Nanobody variants against a bacterial DUF5615 domain-containing protein

Target, a DUF5615 domain-containing protein or one domain of it: MKFLIDAQLPMRIASLLENLGCDVIHTKNLPLKNATPDSEINKLSILEQRIVITKDKDFLDSFLIKQEPYKLLLITTGNISNKQIEQLFLQNITQIIELFLTYDFLEMTRDSLIIH

Starting nanobody, numbered sequentially along the chain: EVQLLESGGGLVQPGGSLRLSCAASGFTINVYVMSWVRQAPGKGPEWVSGIIPLNGKTYYADSVQGRFTISRDNSKNTLYLQMNSLRAEDTAVYYCARVGPLTFLEDWENIIIDSRGQGTLVTVSS

Computed backbone of the complex, before any changes:
Amino acid sequence: MKFLIDAQLPMRIASLLENLGCDVIHTKNLPLKNATPDSEINKLSILEQRIVITKDKDFLDSFLIKQEPYKLLLITTGNISNKQIEQLFLQNITQIIELFLTYDFLEMTRDSLIIH
Amino acid sequence: EVQLLESGGGLVQPGGSLRLSCAASGFTINVYVMSWVRQAPGKGPEWVSGIIPLNGKTYYADSVQGRFTISRDNSKNTLYLQMNSLRAEDTAVYYCARVGPLTFLEDWENIIIDSRGQGTLVTVSS
């Protein structure tokens, strides 16, 4: 299972997924890093079948209209610390992996994990 | 309900072999870190072996490296431990465990066990 993590999210999320045997790219490790355009992220997602993890709702619009990225985890926790989002990820990480075996679009709020 | 049921233990002579099985129910093993842990009489628990779900990488304690093989059959939701070249010091109750997310890859000595079975006794005696 392959992921592409938006630069707005902590690097530790990549490590947590890697410890389960996932193949993970963080956008900070791409040539343009934080300046990587959404179109490049979507292109890489489709080309390599990578689930995109992002806070940016523009990816929701492209997912619904163009079916890009390949699969989407949208983070809608609001403005919380990196430590809080990492803990929320740790609590949900195995369920997230399990649901992406079947589903294409998940949303993680502060309180819940939603299947779309 | 999460359940783990170990089987295949018994009495075996030194140098012999056993295959342990762990039938899982209430969850799917293919997305969890799974492990074997043993407890010898009068001793604390000892980590034996682990398997990473999504890449299938396997890990072993130094004491069993080259003698034991962890494997799984995802279609049967079952974890296995093949034990070869058994020694008297391998005598223990063997537990199948579902492990919480690893904070560091290969930090198996400090794993957090979410669930384990009742265990199966392996006795190695001449």

All structures and binding effects described here were predicted by computation, and none was measured in an experiment.

Round 1. The starting binder received I52L/L54T in CDR2. I52 had rested against target L20, while L54 had touched target L20, G21 and I97 and shared a backbone-to-backbone hydrogen bond with L20. The pair was predicted to be very harmful, and the start remained the incumbent, the best design so far. No reliable model of the complex emerged. The shorter, more polar threonine may have covered the target's nonpolar surface poorly, but its effect could not be separated from that of I52L.

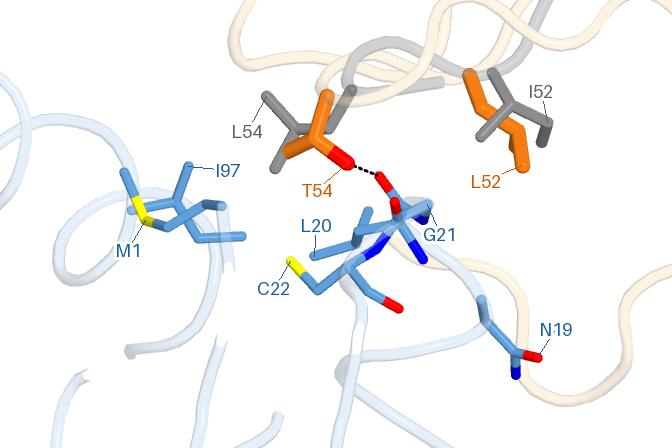
Binder I52L/L54T near target L20, G21 and I97, with old side chains in gray, new ones in orange and target residues in blue. The close-ups each come from a single predicted structure, whose polar contacts are dashed; the discussion ignores those that don't recur across predictions.

Round 2. V33I/L105I altered CDR1 and CDR3, where V33 had only grazed target L20 and L105 had lain against target N19. The modelled interface improved, and this variant became the incumbent. I33 now packed against L20, while I105 kept the N19 contact. Isoleucine's extra carbon plausibly closed a small hydrophobic gap at position 33, although either substitution could have contributed.

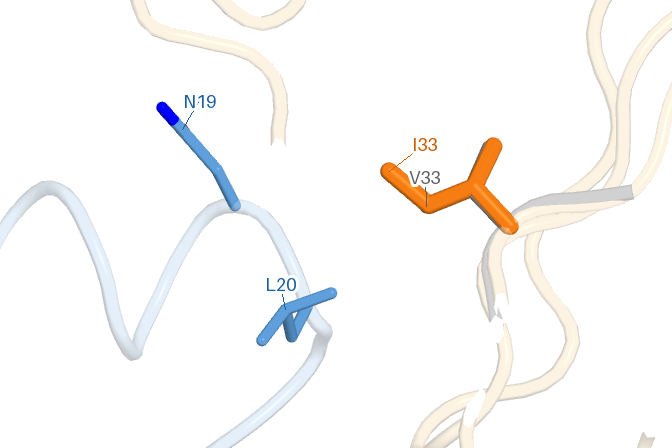
Binder V33I beside target N19 and L20.

Round 3. I33R replaced the binder isoleucine that met target L20. It was expected to reduce affinity greatly and was not kept. R33 hardly reached L20. In CDR3, P101 lost target I93, and both L102 and T103 lost their backbone hydrogen bonds to target N19. A long, charged side chain probably fitted this nonpolar spot so poorly that it disturbed the neighboring loop.

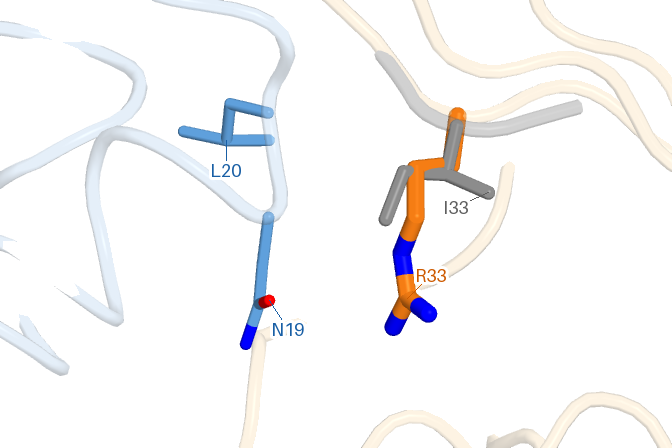
Binder I33R with target N19 and L20.

Round 4. P53V/P101M exchanged two binder prolines: P53 had touched target L20, and P101 had touched target L90 and I93. The calculation strongly disfavored the pair, so the incumbent stood. The variant could not be placed on the target with confidence. Because proline restricts the backbone, one or both residues may have been holding a loop in shape as well as supplying nonpolar contact.

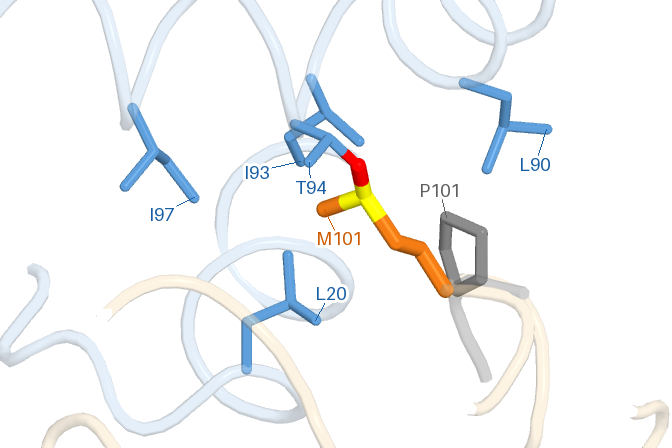
Binder P101M among target L20, L90, I93, T94 and I97.

Round 5. I29F changed a CDR1 residue that had no consistent contact with the target. The substitution was predicted to be helpful and was carried forward. F29 made no lasting contact either, but binder T28 now met target E98, and binder F104 met target R12. The aromatic ring may have adjusted how CDR1 sat on the nanobody's core, an indirect effect that the contacts alone could not establish.

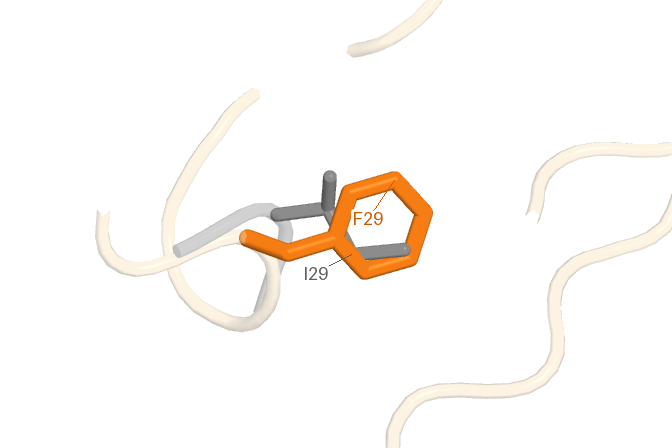
Binder I29F, with no target residue near enough to be drawn.

Round 6. In N30E/T103V, the old CDR1 asparagine had lacked a stable target partner, and the old CDR3 threonine had hydrogen-bonded through its backbone to target N19. Together the substitutions were expected to enhance affinity, and both entered the incumbent. E30 reached target L101, while V103 kept the hydrogen bond and added contact with target L90. Valine has a methyl where threonine has a hydroxyl, which should suit a neighboring leucine, and glutamate reaches farther than asparagine. Either could have accounted for the gain.

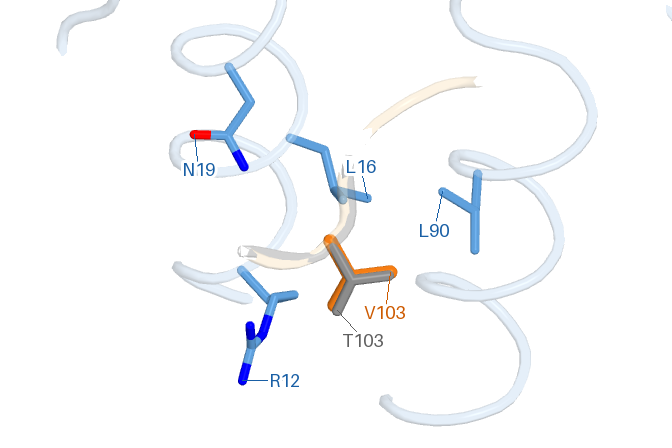
Binder T103V near target R12, L16, N19 and L90.

Round 7. V103F put an aromatic ring in place of the binder valine that touched target L90 and bonded to target N19. This was expected to hurt, and valine stayed. F103 kept both interactions and also reached target R12, L16 and E86, while binder I52 gained N19. However, binder P101 lost L90, and binder V31 lost a contact it had acquired with target L101. The ring probably made room for itself by shifting the binder, so broader local contact came at a cost elsewhere.

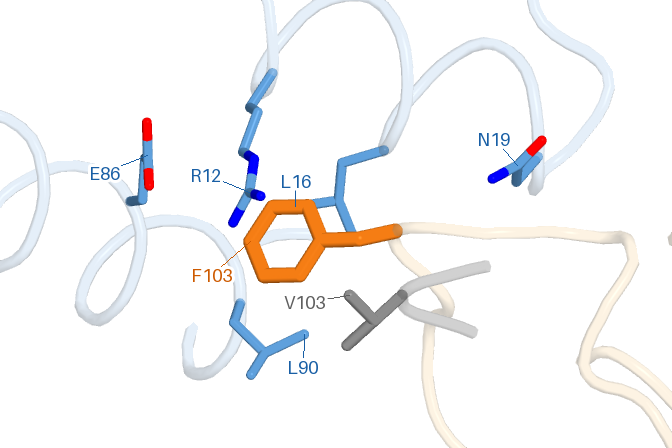
Binder V103F among target R12, L16, N19, E86 and L90.

Round 8. L54P/F104R replaced the binder leucine that lay across target L20, G21 and I97 and the phenylalanine beside target R12. The modelled interface deteriorated severely, and neither substitution was retained. There was no dependable bound structure to inspect. Proline lacks a backbone NH and could have upset the hydrogen bond to L20 or the loop's shape, while arginine could have been repelled by R12.

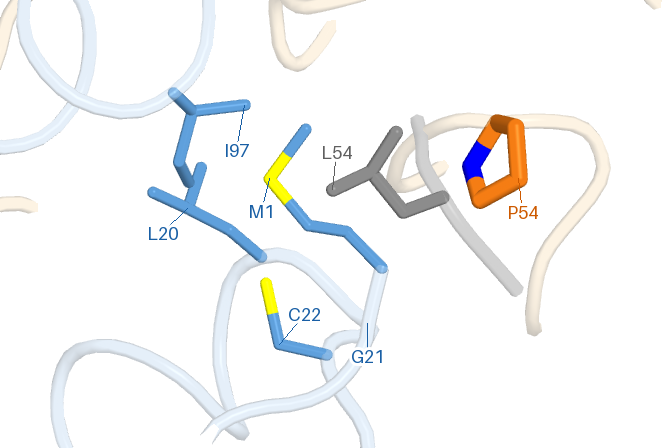
Binder L54P laid onto the earlier design's pose, near target L20, G21 and I97.

Round 9. V31K/N55Y involved binder V31, which had packed against target I97, E98 and L101, and binder N55, which had touched target G21. A large loss of affinity was predicted, leaving the incumbent in place. The variant's position on the target was uncertain. Although lysine might have paired with E98, its charge would also have sat beside two hydrophobic residues, and tyrosine may have been too bulky next to G21.

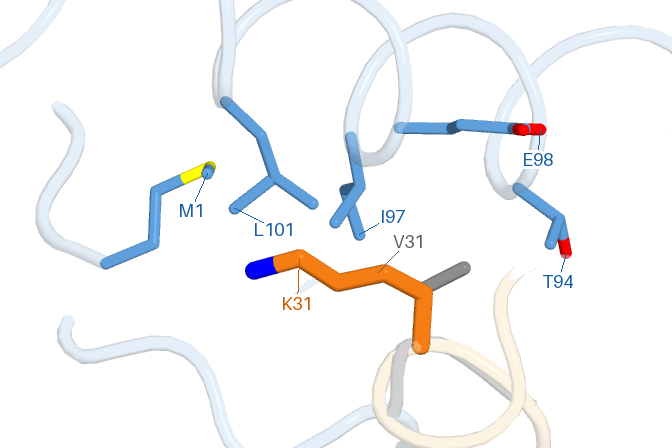
Binder V31K laid onto the earlier design's pose, near target I97, E98 and L101.

Round 10. E30R/P53L reversed the binder's charge next to target L101 and replaced the proline resting on target L20. The calculation disfavored this variant, and it was set aside. R30 still touched L101, but L53 had no persistent target contact. Binder L54 lost its backbone bond to L20 and its contact with target I97, and binder V103 lost target L90. The pattern suggested that CDR2 had changed shape without its proline, though a cost from the charge reversal remained possible.

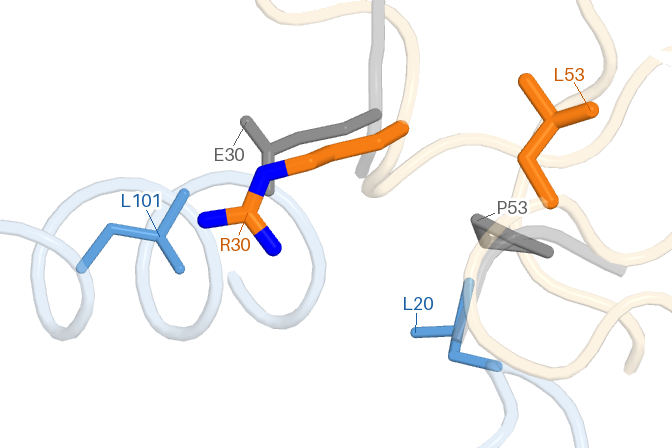
Binder E30R/P53L with target L20 and L101.

Round 11. L54D/N55Y changed adjacent CDR2 residues that had both touched target G21, with L54 also covering target L20 and I97. It was expected to hurt badly and was dropped. The model offered no trustworthy arrangement of the two proteins. Burying aspartate against nonpolar residues would probably be costly, but N55Y had also been present in round 9 and may have shared the blame.

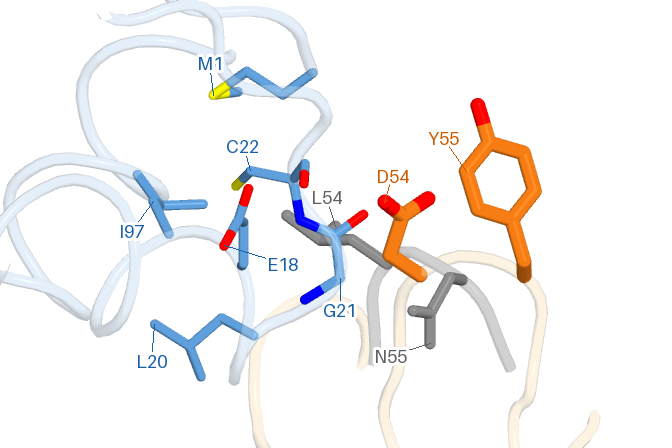
Binder L54D/N55Y laid onto the earlier design's pose, near target L20, G21 and I97.

Round 12. Y32G removed the CDR1 side chain that leaned on target T94. This single substitution was predicted to be very harmful, so tyrosine was kept. G32 had no regular target contact, although binder I52 picked up target N19. Losing the ring probably left a gap over T94, and glycine's flexibility may also have loosened the loop.

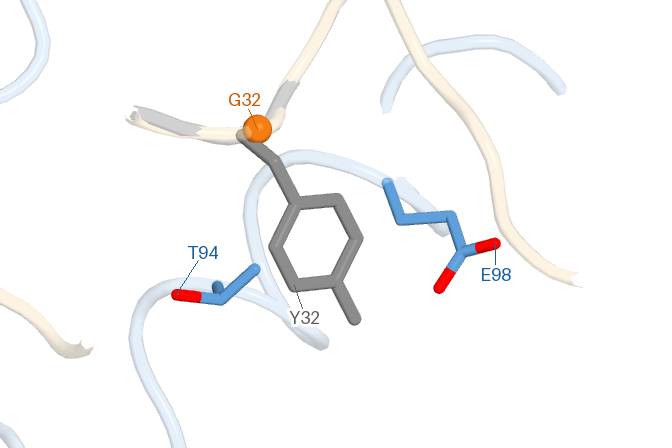
Binder Y32G beside target T94 and E98.

Round 13. L102A shortened a CDR3 residue whose backbone had hydrogen-bonded to target N19. Predicted affinity fell sharply, and the incumbent was unchanged. A102 merely brushed target L16, and the hydrogen bond was gone. Alanine has the same backbone groups as leucine, so the larger side chain had probably helped position the loop for that bond.

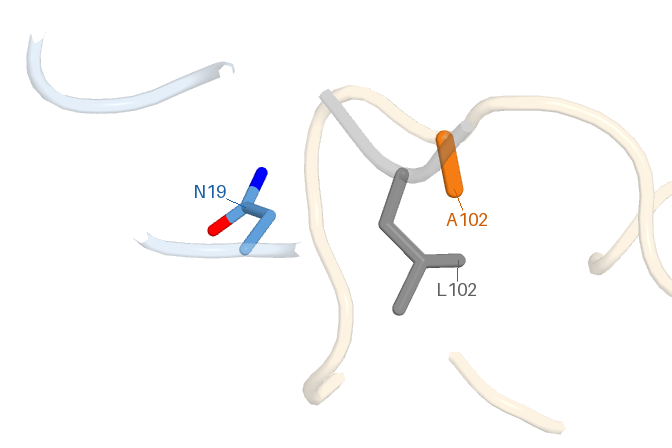
Binder L102A next to target N19.

Round 14. L54E/V103L altered the binder leucine on target L20, G21 and I97 and the valine on target L90 and N19. The pair was strongly disfavored by the calculation and went no further. Both positions kept their backbone hydrogen bonds. E54 added a bond to the backbone of target M1 and touched M1 and C22, but left I97, while L103 traded L90 for target R12. Binder E30 and V31 lost target L101, and binder P101 lost L90. The new contacts apparently could not make up for so much lost hydrophobic packing.

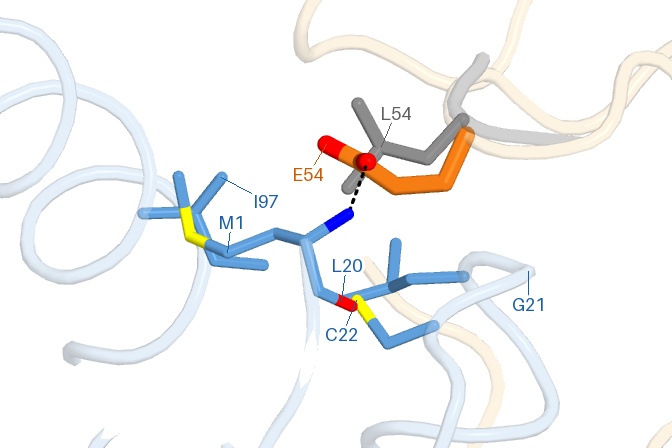
Binder L54E among target M1, L20, G21, C22 and I97.

Round 15. L54M/V103T changed the same binder residues, with their contacts to target L20, G21 and I97 and to target L90 and N19. It was predicted to be harmless, ranking about level with the incumbent, which was retained. M54 preserved all of leucine's interactions and added target C22, while T103 kept the N19 bond but lost L90. Methionine, flexible and nonpolar, seemed a reasonable stand-in for leucine, although a gain at one position might have masked a loss at the other.

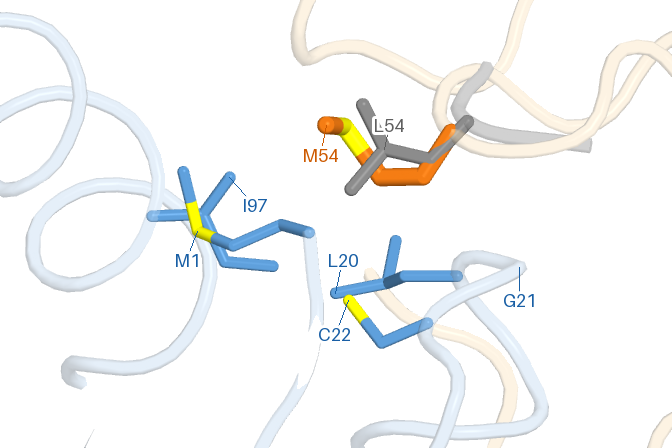
Binder L54M with target L20, G21, C22 and I97.

Round 16. V31I/L54T modified two binder residues that shared target I97, with V31 also touching target E98 and L101, and L54 target L20 and G21. The modelled interface deteriorated greatly, and the incumbent held. No convincing complex was obtained. The same had happened with L54T in round 1, which cast suspicion on threonine, although it was never tested alone and I31 may have crowded its site.

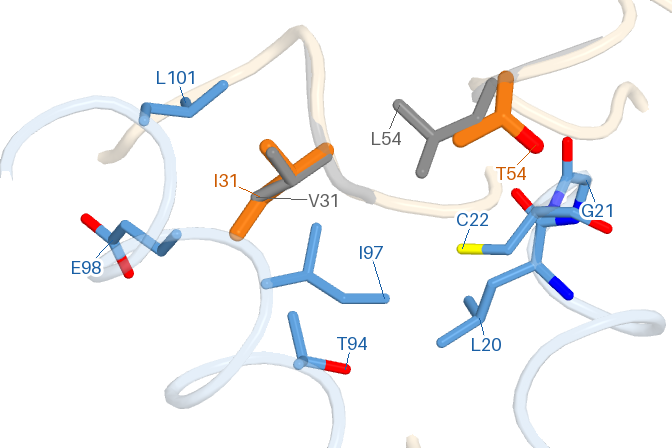
Binder V31I/L54T laid onto the earlier design's pose, near target L20, G21, I97, E98 and L101.

The best design overall came from round 6. It carried I29F/N30E/V33I/T103V/L105I, had a confidently modelled interface and ranked far above the start.

Final sequence: EVQLLESGGGLVQPGGSLRLSCAASGFTFEVYIMSWVRQAPGKGPEWVSGIIPLNGKTYYADSVQGRFTISRDNSKNTLYLQMNSLRAEDTAVYYCARVGPLVFIEDWENIIIDSRGQGTLVTVSS

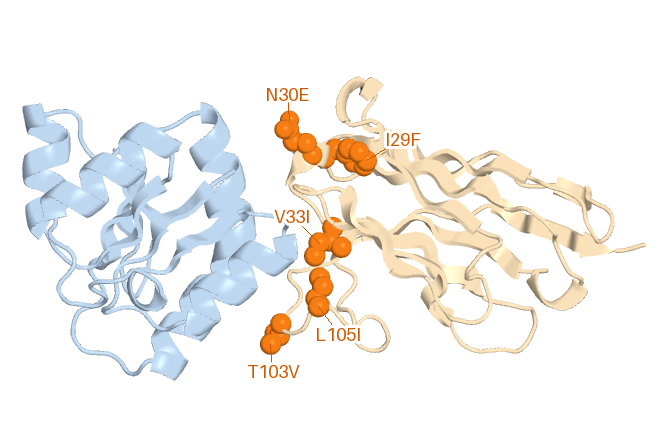
The final complex, with the target in pale blue, the binder in pale orange and side chains that differ from the start as orange spheres.

For this target, the predictions favored closely fitted, mostly nonpolar side chains. Binder I33, I52, P53 and L54 gathered around target L20, with N55 beside target G21. Along the target's helical stretch from L90 to L101, binder P101 and V103 covered the L90 end, Y32 covered T94, and T28, E30 and V31 covered the far end, T28 hydrogen-bonding to target E98. Backbone hydrogen bonds joined binder L54 to target L20, and binder L102 and V103 to target N19.

Single substitutions gave the clearest guidance: in the binder, the calculation preferred phenylalanine to isoleucine at 29, isoleucine to arginine at 33 and valine to phenylalanine at 103, and it penalized trimming Y32 or L102. Paired substitutions suggested, less firmly, keeping valine at 31, prolines at 53 and 101, and leucine or methionine at 54. Variants with a charge at 31 or 54, threonine or proline at 54, tyrosine at 55 or arginine at 104 were disfavored, as were those that gained contacts while giving up existing hydrophobic packing.